# Designing a nanobody against TssJ

The target was TssJ, a type VI secretion system lipoprotein from Acetobacteraceae.

Target sequence: MRRRSLPALAASLAGPVLAPPSCASRPMPTRLALRVSASDDVNPDGAGMPKPIRVRILQLAGIAALSRASFFALDADPAKVLGTDLLASEDVLLGPGQAVTLEQEAKPGTLYLGVVGAFFAIESARWQAWAPVRPGARNAYVARLGTAAAAITKGET

Starting nanobody, numbered sequentially along the chain: QVQLVESGGGLVQAGGSLRLSCAASGFTSSNSWMAWYRQAPGKEREWVAAIFGSGSRTRYADSVKGRFTISRDNAKNTVYLQMNSLKPEDTAVYYCNVWERASRTSFEEYWGQGTQVTVSA

Predicted complex (target, then binder):
Amino acid sequence: MRRRSLPALAASLAGPVLAPPSCASRPMPTRLALRVSASDDVNPDGAGMPKPIRVRILQLAGIAALSRASFFALDADPAKVLGTDLLASEDVLLGPGQAVTLEQEAKPGTLYLGVVGAFFAIESARWQAWAPVRPGARNAYVARLGTAAAAITKGET
Amino acid sequence: QVQLVESGGGLVQAGGSLRLSCAASGFTSSNSWMAWYRQAPGKEREWVAAIFGSGSRTRYADSVKGRFTISRDNAKNTVYLQMNSLKPEDTAVYYCNVWERASRTSFEEYWGQGTQVTVSA
């Protein structure tokens, strides 16, 4: 009774692992190229004075959690609010009229790029925006932080 | 270490002019946000004017627009505020303010000690 079943031999099944898929089917890295800029009039306080704004850049597997989020809960603990949708997060600070360029490889599974601005007038601000990410390709974006709105569009040209 | 020194304040009659200067030392970035603020006794500090982009872009509070002009001399790391047609409500301590990027996630903000401007009726 050789029973066995042995599957162990299954072990030998390791052989199938040598299959061709190791080459031609390997996915290309996903690249992100993002320019983030703030207007001269960005983020005014109650006196109308433009102020620096904290911008959070989110690599996301989905947007459902972001779309339902309250700003304050998200700002305090993005991992708790976004759960498994959140793959990476980074912050930048922009003063009025300043910009930064971010270039990096996306985390595996990234399908969306989110932009969140911490506006003083948060209750009336359009504080979040997002754009899709094409896996395996170079993705270029421009994100703009205006007076009380965040926006992101594709293209660098 | 960045230091800011304001000068040019004083007493002037309404309708007069003053020119404030703010000399910055220890500061090497020409791509910074430089500004003037003011604070009258018993009031909150308010923004007056700002300049950046090597001096090509300026912004003004509505209360001073058309009367005040901000400028900078990048070679001297100095910002100026030309104040014309002064009014008693312009009476305040005037502060120089500079923001300099330290990293992708931080600015350093610097303030001067202030210079008194008093406009008599």
């Amino acid at each position: 009774m050789r029973r066995r079943s042995l599957p162990a031999l299954a072990a030998s099944l390791a052989g199938p692992v040598l299959a061709p898929p190791s080459c031609a089917s390997r996915p290309m890295p996903t690249r992100l190229a993002l320019r983030v800029s703030a207007s001269d009039d960005v983020n005014p306080d109650g006196a109308g004075m433009p102020k620096p704004i904290r911008v959070r850049i989110l690599q996301l597997a989905g947007i459902a959690a972001l779309s339902r989020a309250s700003f304050f809960a998200l700002d305090a603990d993005p991992a708790k609010v976004l759960g498994t949708d959140l793959l990476a997060s980074e912050d930048v600070l922009l003063g009025p009229g300043q910009a930064v360029t971010l270039e990096q490889e996306a985390k595996p599974g990234t399908l969306y790029l989110g932009v969140v601005g911490a506006f003083f007038a948060i209750e009336s601000a359009r504080w979040q925006a997002w754009a899709p990410v094409r896996p395996g390709a170079r993705n270029a974006y421009v994100a703009r932080l205006g007076t009380a709105a965040a926006a992101i569009t594709k293209g660098e040209t | 270490q960045v230091q800011l020194v304001e000068s040019g304040g004083g007493l002037v009659q309404a309708g007069g002019s003053l020119r404030l200067s703010c000399a910055a030392s220890g500061f090497t970035s020409s791509n910074s946000w430089m500004a003037w603020y003011r604070q009258a006794p018993g009031k909150e500090r308010e923004w007056v004017a700002a300049i950046f982009g090597s001096g090509s872009r300026t912004r003004y509070a509505d209360s001073v627009k058309g009367r005040f002009t901000i400028s900078r001399d990048n070679a001297k790391n100095t910002v100026y505020l030309q104040m014309n047609s002064l009014k008693p409500e312009d009476t305040a301590v005037y502060y120089c303010n500079v923001w300099e990027r330290a990293s992708r996630t931080s600015f350093e903000e610097y303030w001067g000690q202030g210079t008194q401007v008093t406009v008599s009726a």

All structures and effects on binding described here were computed, not measured, and reflect how a structure prediction model judged the interface.

## CDR2 and the arginines of CDR3

The first design made the change G53P in the binder's CDR2, where the glycine had no stable contact with the target. The modelled interface improved, and G53P was carried forward. The proline made no stable contact either, although Y37 in the binder's framework gained a hydrogen bond to target K51. Proline restricts the backbone far more than glycine, so it may have helped indirectly by steadying the loop.

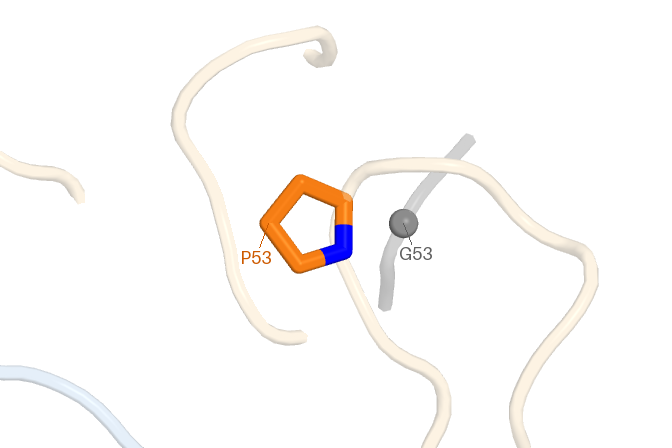
G53P, with the old binder laid onto the new pose and no target residue near enough to draw; close-ups show the old side chain in gray, the new one in orange and target residues in blue. Throughout, dashed lines are the polar contacts of just the one model drawn; the text goes by what most predictions agree on, which may be fewer bonds.

R101K altered a CDR3 arginine that hydrogen-bonded to target Q98 and the backbone of target L93. The change was predicted to be harmless but brought no gain, so R101 stayed. Lysine made the same hydrogen bonds, while binder W47 lost contact with target P50. Another long hydrogen-bond donor could apparently do the arginine's job.

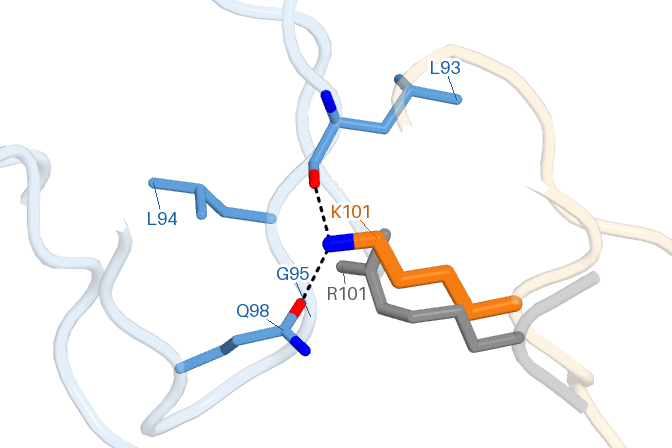
R101K with target L93, L94, G95 and Q98.

Back in CDR2, F52D replaced a ring that rested against target D40 and P96. This was predicted to be very damaging, and the binder could no longer be placed reliably on the target. Aspartate removed a broad nonpolar surface and would have put a negative charge near the target's D40, both plausible causes.

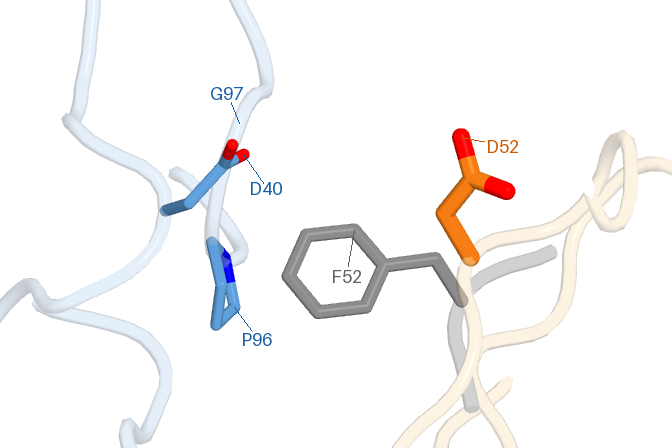
F52D with target D40, P96 and G97.

The CDR3 residue R104 formed a salt bridge with target E90, and the next design tried R104N. This change was expected to hurt. Asparagine only grazed target V92 and L93, probably because it was too short and lacked the charge to engage the glutamate.

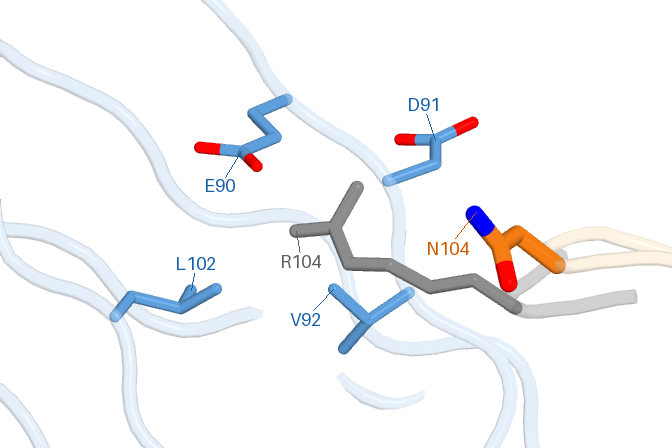
R104N with target E90, D91, V92 and L102.

F52I put a branched aliphatic side chain in place of the ring that lay on target D40 and P96. The modelled interface deteriorated. Isoleucine merely brushed D40, and new contacts from binder R59 to target P50 and from binder R104 to target V92 did not compensate. Hydrophobicity alone seemed insufficient without the reach and flat face of phenylalanine.

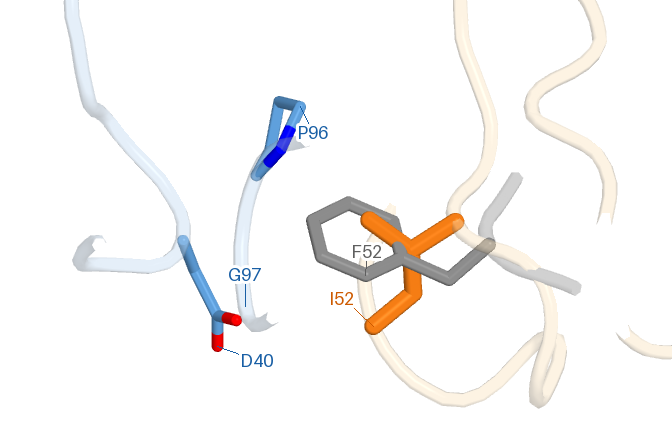
F52I with target D40, P96 and G97.

R104K kept the positive charge of the arginine that paired with target E90. It was predicted to be harmful, even though lysine preserved the salt bridge. The contacts did not explain the loss, but the result suggested that arginine offered something beyond charge.

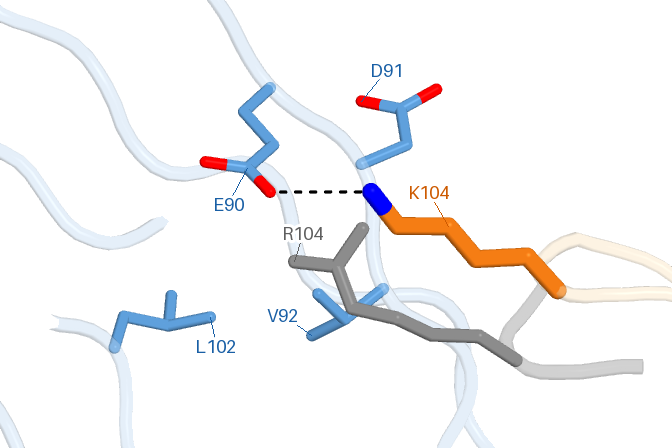
R104K with target E90, D91, V92 and L102.

With F52A, the side chain touching target D40 and P96 shrank to a methyl group. This was expected to hurt badly, and no dependable binding pose emerged. Since alanine introduced no charge, losing the ring appeared to be enough to unsettle the interface.

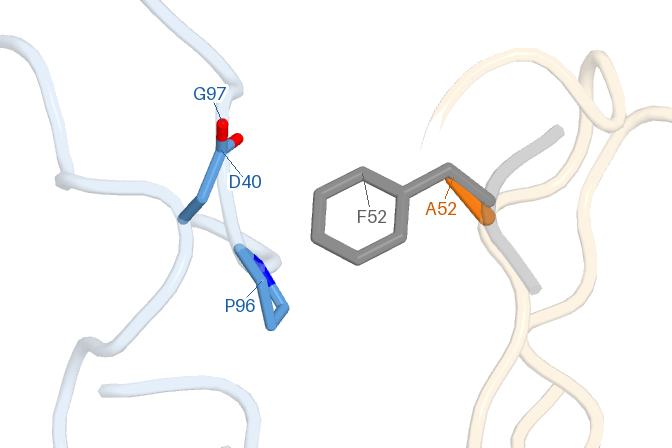
F52A with target D40, P96 and G97.

## Along the target's D91–L94 strand

T105L changed a CDR3 threonine that made only glancing contact with target D91 and L93. It was predicted to be advantageous and joined G53P in the best design so far. Leucine settled against target D91 and V92, while binder R104 exchanged its salt bridge with target E90 for a hydrogen bond to the D91 backbone. The longer nonpolar side chain probably fitted the strand more closely, and the salt bridge was evidently dispensable in this setting.

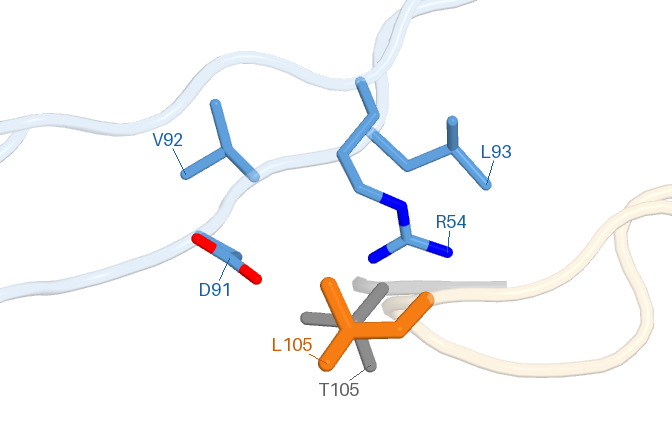
T105L with target R54, D91, V92 and L93.

R59Y+R101I replaced a pair of binder arginines. R59 in CDR2 had formed a salt bridge with target D41, and R101 had hydrogen-bonded to target Q98 and the L93 backbone. The modelled interface deteriorated sharply. Tyrosine hardly reached D41, and isoleucine lay against L93 without the hydrogen bonds.

Elsewhere, binder Y37 lost its bond to target K51, and binder L105 left target V92. Binder W99 gained contact with target P96, and binder R104 bonded to target E90 and, through its backbone, to L93. The loss of the original polar contacts may have mattered, but neither change could be blamed individually.

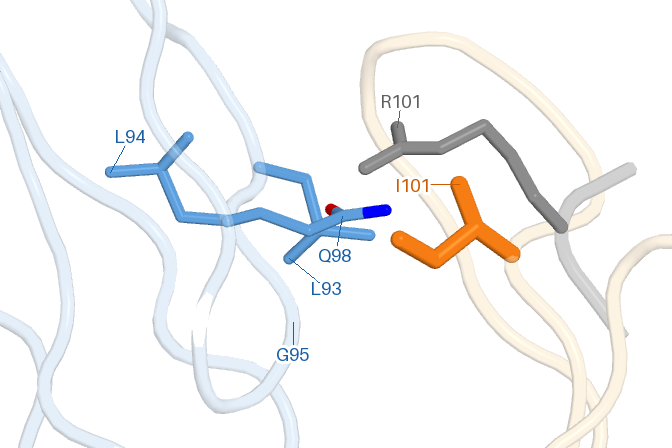
R101I with target L93, L94, G95 and Q98.

L105I swapped the leucine lying on target D91 and V92 for its isomer. The swap was predicted to be damaging. Isoleucine only skimmed target D91 and L93, and binder R104 lost its bond to the D91 backbone, although binder W99 picked up target M49 and P96. The side chains are the same size, so isoleucine's branch next to the backbone was the likely problem.

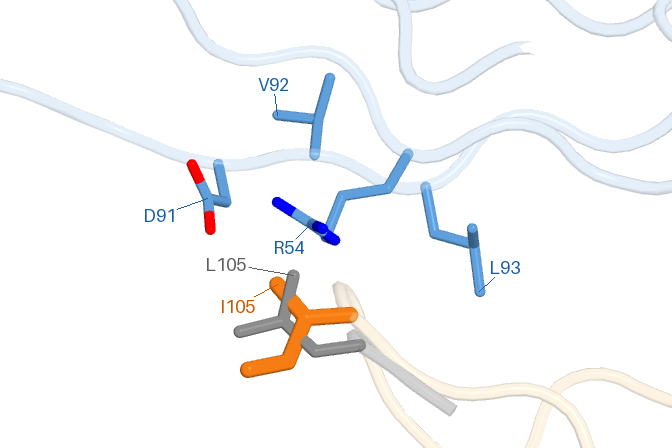
L105I with target R54, D91, V92 and L93.

L105V shortened the same side chain, again starting from leucine's contacts with target D91 and V92. It too was expected to hurt. Valine kept D91 but not V92, and binder R104 went from the D91 backbone back to target E90. Threonine, isoleucine and valine all branch at the beta carbon, so leucine's more distant branch may have been what let it reach V92.

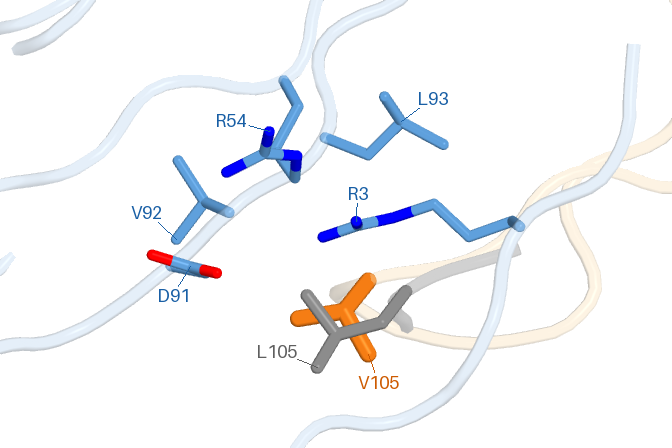
L105V with target R3, R54, D91, V92 and L93.

## Around target P96 and the adjoining strand

W33R+F52L changed the binder rings that met target P96. W33 in CDR1 lay against target G95, P96 and Q98 and hydrogen-bonded to the P96 backbone, while F52 touched target D40 and P96. The pair was predicted to be severely harmful, leaving no trustworthy pose. Aromatic faces often stack well on proline, and removing both probably cost that fit, though their separate shares were unknown.

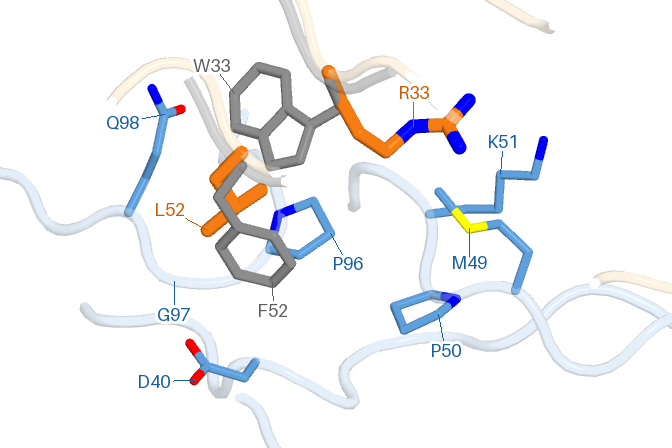
W33R+F52L, laid onto the earlier design's pose, with target D40, M49, P50, K51, P96, G97 and Q98.

In CDR3, S106P replaced a serine that only lightly touched target L93. The modelled interface deteriorated greatly. Proline made no lasting target contact, and neighbouring binder L105 lost its hold on target V92. Proline's rigid ring and lack of a backbone NH may have distorted the loop, which would explain how a residue with so little contact could matter so much.

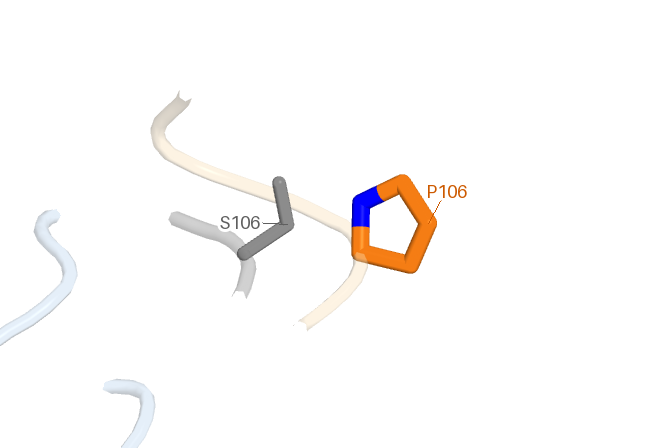
S106P, with the old binder laid onto the new pose and no target residue near enough to draw.

W33F+R104Y altered the tryptophan that covered target G95, P96 and Q98 and bonded to the P96 backbone, along with the arginine bonded to the target's D91 backbone. The combination was expected to hurt substantially, and the binder's position became uncertain. Phenylalanine lacks tryptophan's hydrogen-bonding NH, and tyrosine lacks arginine's charge and flexibility. Either or both could have been responsible.

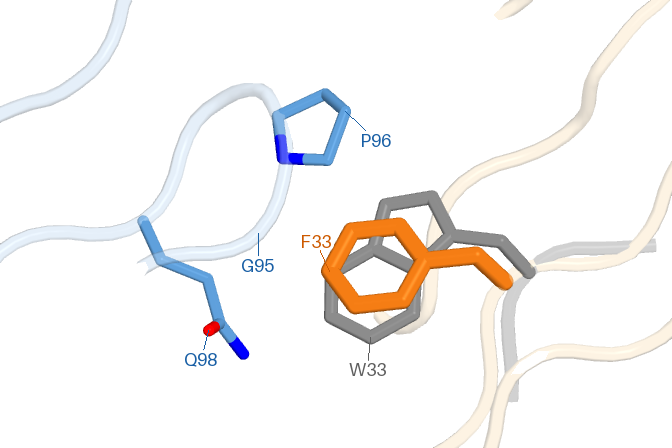
W33F with target G95, P96 and Q98.

F52N put a small, neutral, polar residue where the ring met target D40 and P96. It was predicted to be highly damaging, and asparagine held no steady contact with the target. Taken with the other replacements, this pointed to a need for a large nonpolar side chain, preferably aromatic.

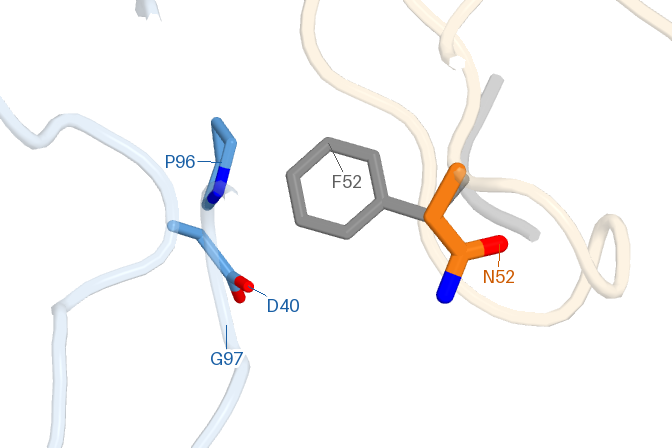
F52N with target D40, P96 and G97.

## CDR3 between target P52 and Q98

W99F+F107Y changed a pair of CDR3 aromatics. W99 sat against target K51 and P52, and F107 against target P52 and L93. The modelled interface improved greatly, and both changes were kept. F99 retained the tryptophan's contacts and added target M49 and P96. Y107 stayed on P52 and L93 while forming hydrogen bonds to target Q98 and the G95 backbone, and binder N97 gained a hydrogen bond to target K51.

The smaller ring at 99 may have seated more snugly, while the hydroxyl at 107 supplied polar contacts that phenylalanine could not. Neither change was tested alone, so the credit belonged to the pair.

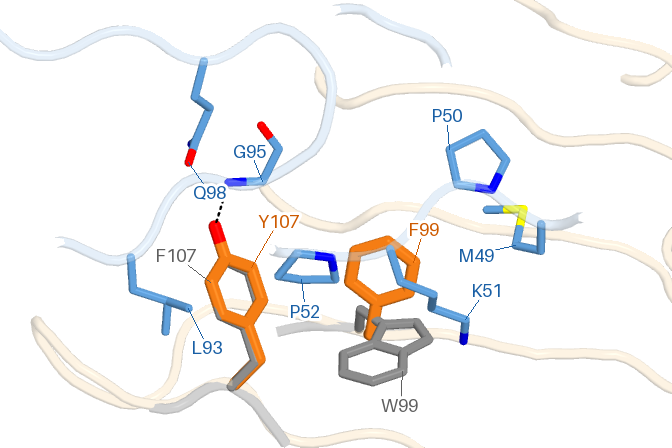
W99F+F107Y with target M49, P50, K51, P52, L93, G95 and Q98.

R101L removed the arginine's hydrogen bonds to target Q98 and the L93 backbone. The change was predicted to be tolerated, with no real gain, and was not kept. Leucine nestled against target P52 and L93, and binder R104 gained a salt bridge to target E90 and a backbone hydrogen bond with target L93. Binder Y107 lost its bonds to target G95 and Q98. The gains and losses may have cancelled out, suggesting that position 101 did not have to be polar in this background.

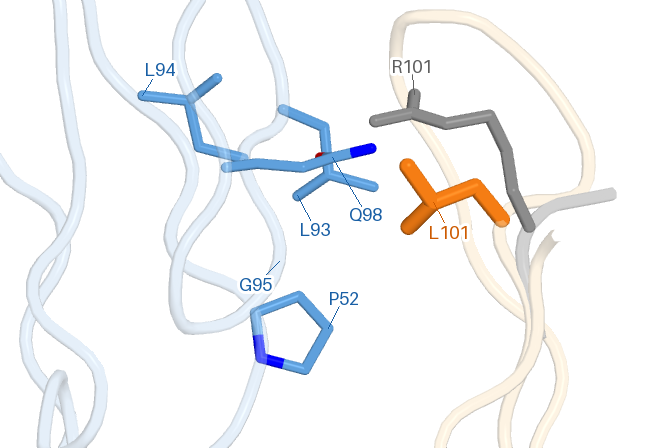
R101L with target P52, L93, L94, G95 and Q98.

## The whole interface

The best design overall carried G53P+W99F+T105L+F107Y. Its interface was predicted with confidence and was modelled as much better than that of the starting nanobody.

Final sequence: QVQLVESGGGLVQAGGSLRLSCAASGFTSSNSWMAWYRQAPGKEREWVAAIFPSGSRTRYADSVKGRFTISRDNAKNTVYLQMNSLKPEDTAVYYCNVFERASRLSYEEYWGQGTQVTVSA

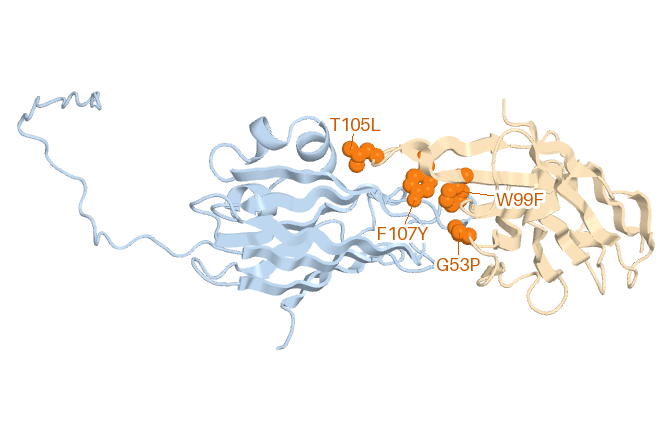
The final complex, with the target in pale blue, the binder in pale orange and side chains that differ from the start as orange spheres.

The predictions favored aromatic side chains around the target's P52 and P96. Binder F52 had the clearest support, since every single replacement was predicted to be harmful, especially the small or polar ones. W33 also covered target P96, though it was only changed alongside other residues. F99 and Y107 were favored together, combining nonpolar contact with hydrogen bonds to target G95 and Q98. Binder Y37 and W47 lay against the target's loop around M49, and binder N97 and E109 engaged target K51, but these positions were never varied.

Along the target's strand, the predictions preferred leucine at binder position 105 and arginine at 104, while 101 accepted arginine, lysine or leucine in the backgrounds tried. Proline was favored at binder position 53, off the contact surface. The predictions argued against proline at 106, beta-branched residues at 105, lysine or asparagine at 104, the R59Y+R101I combination, and giving up the ring at 52.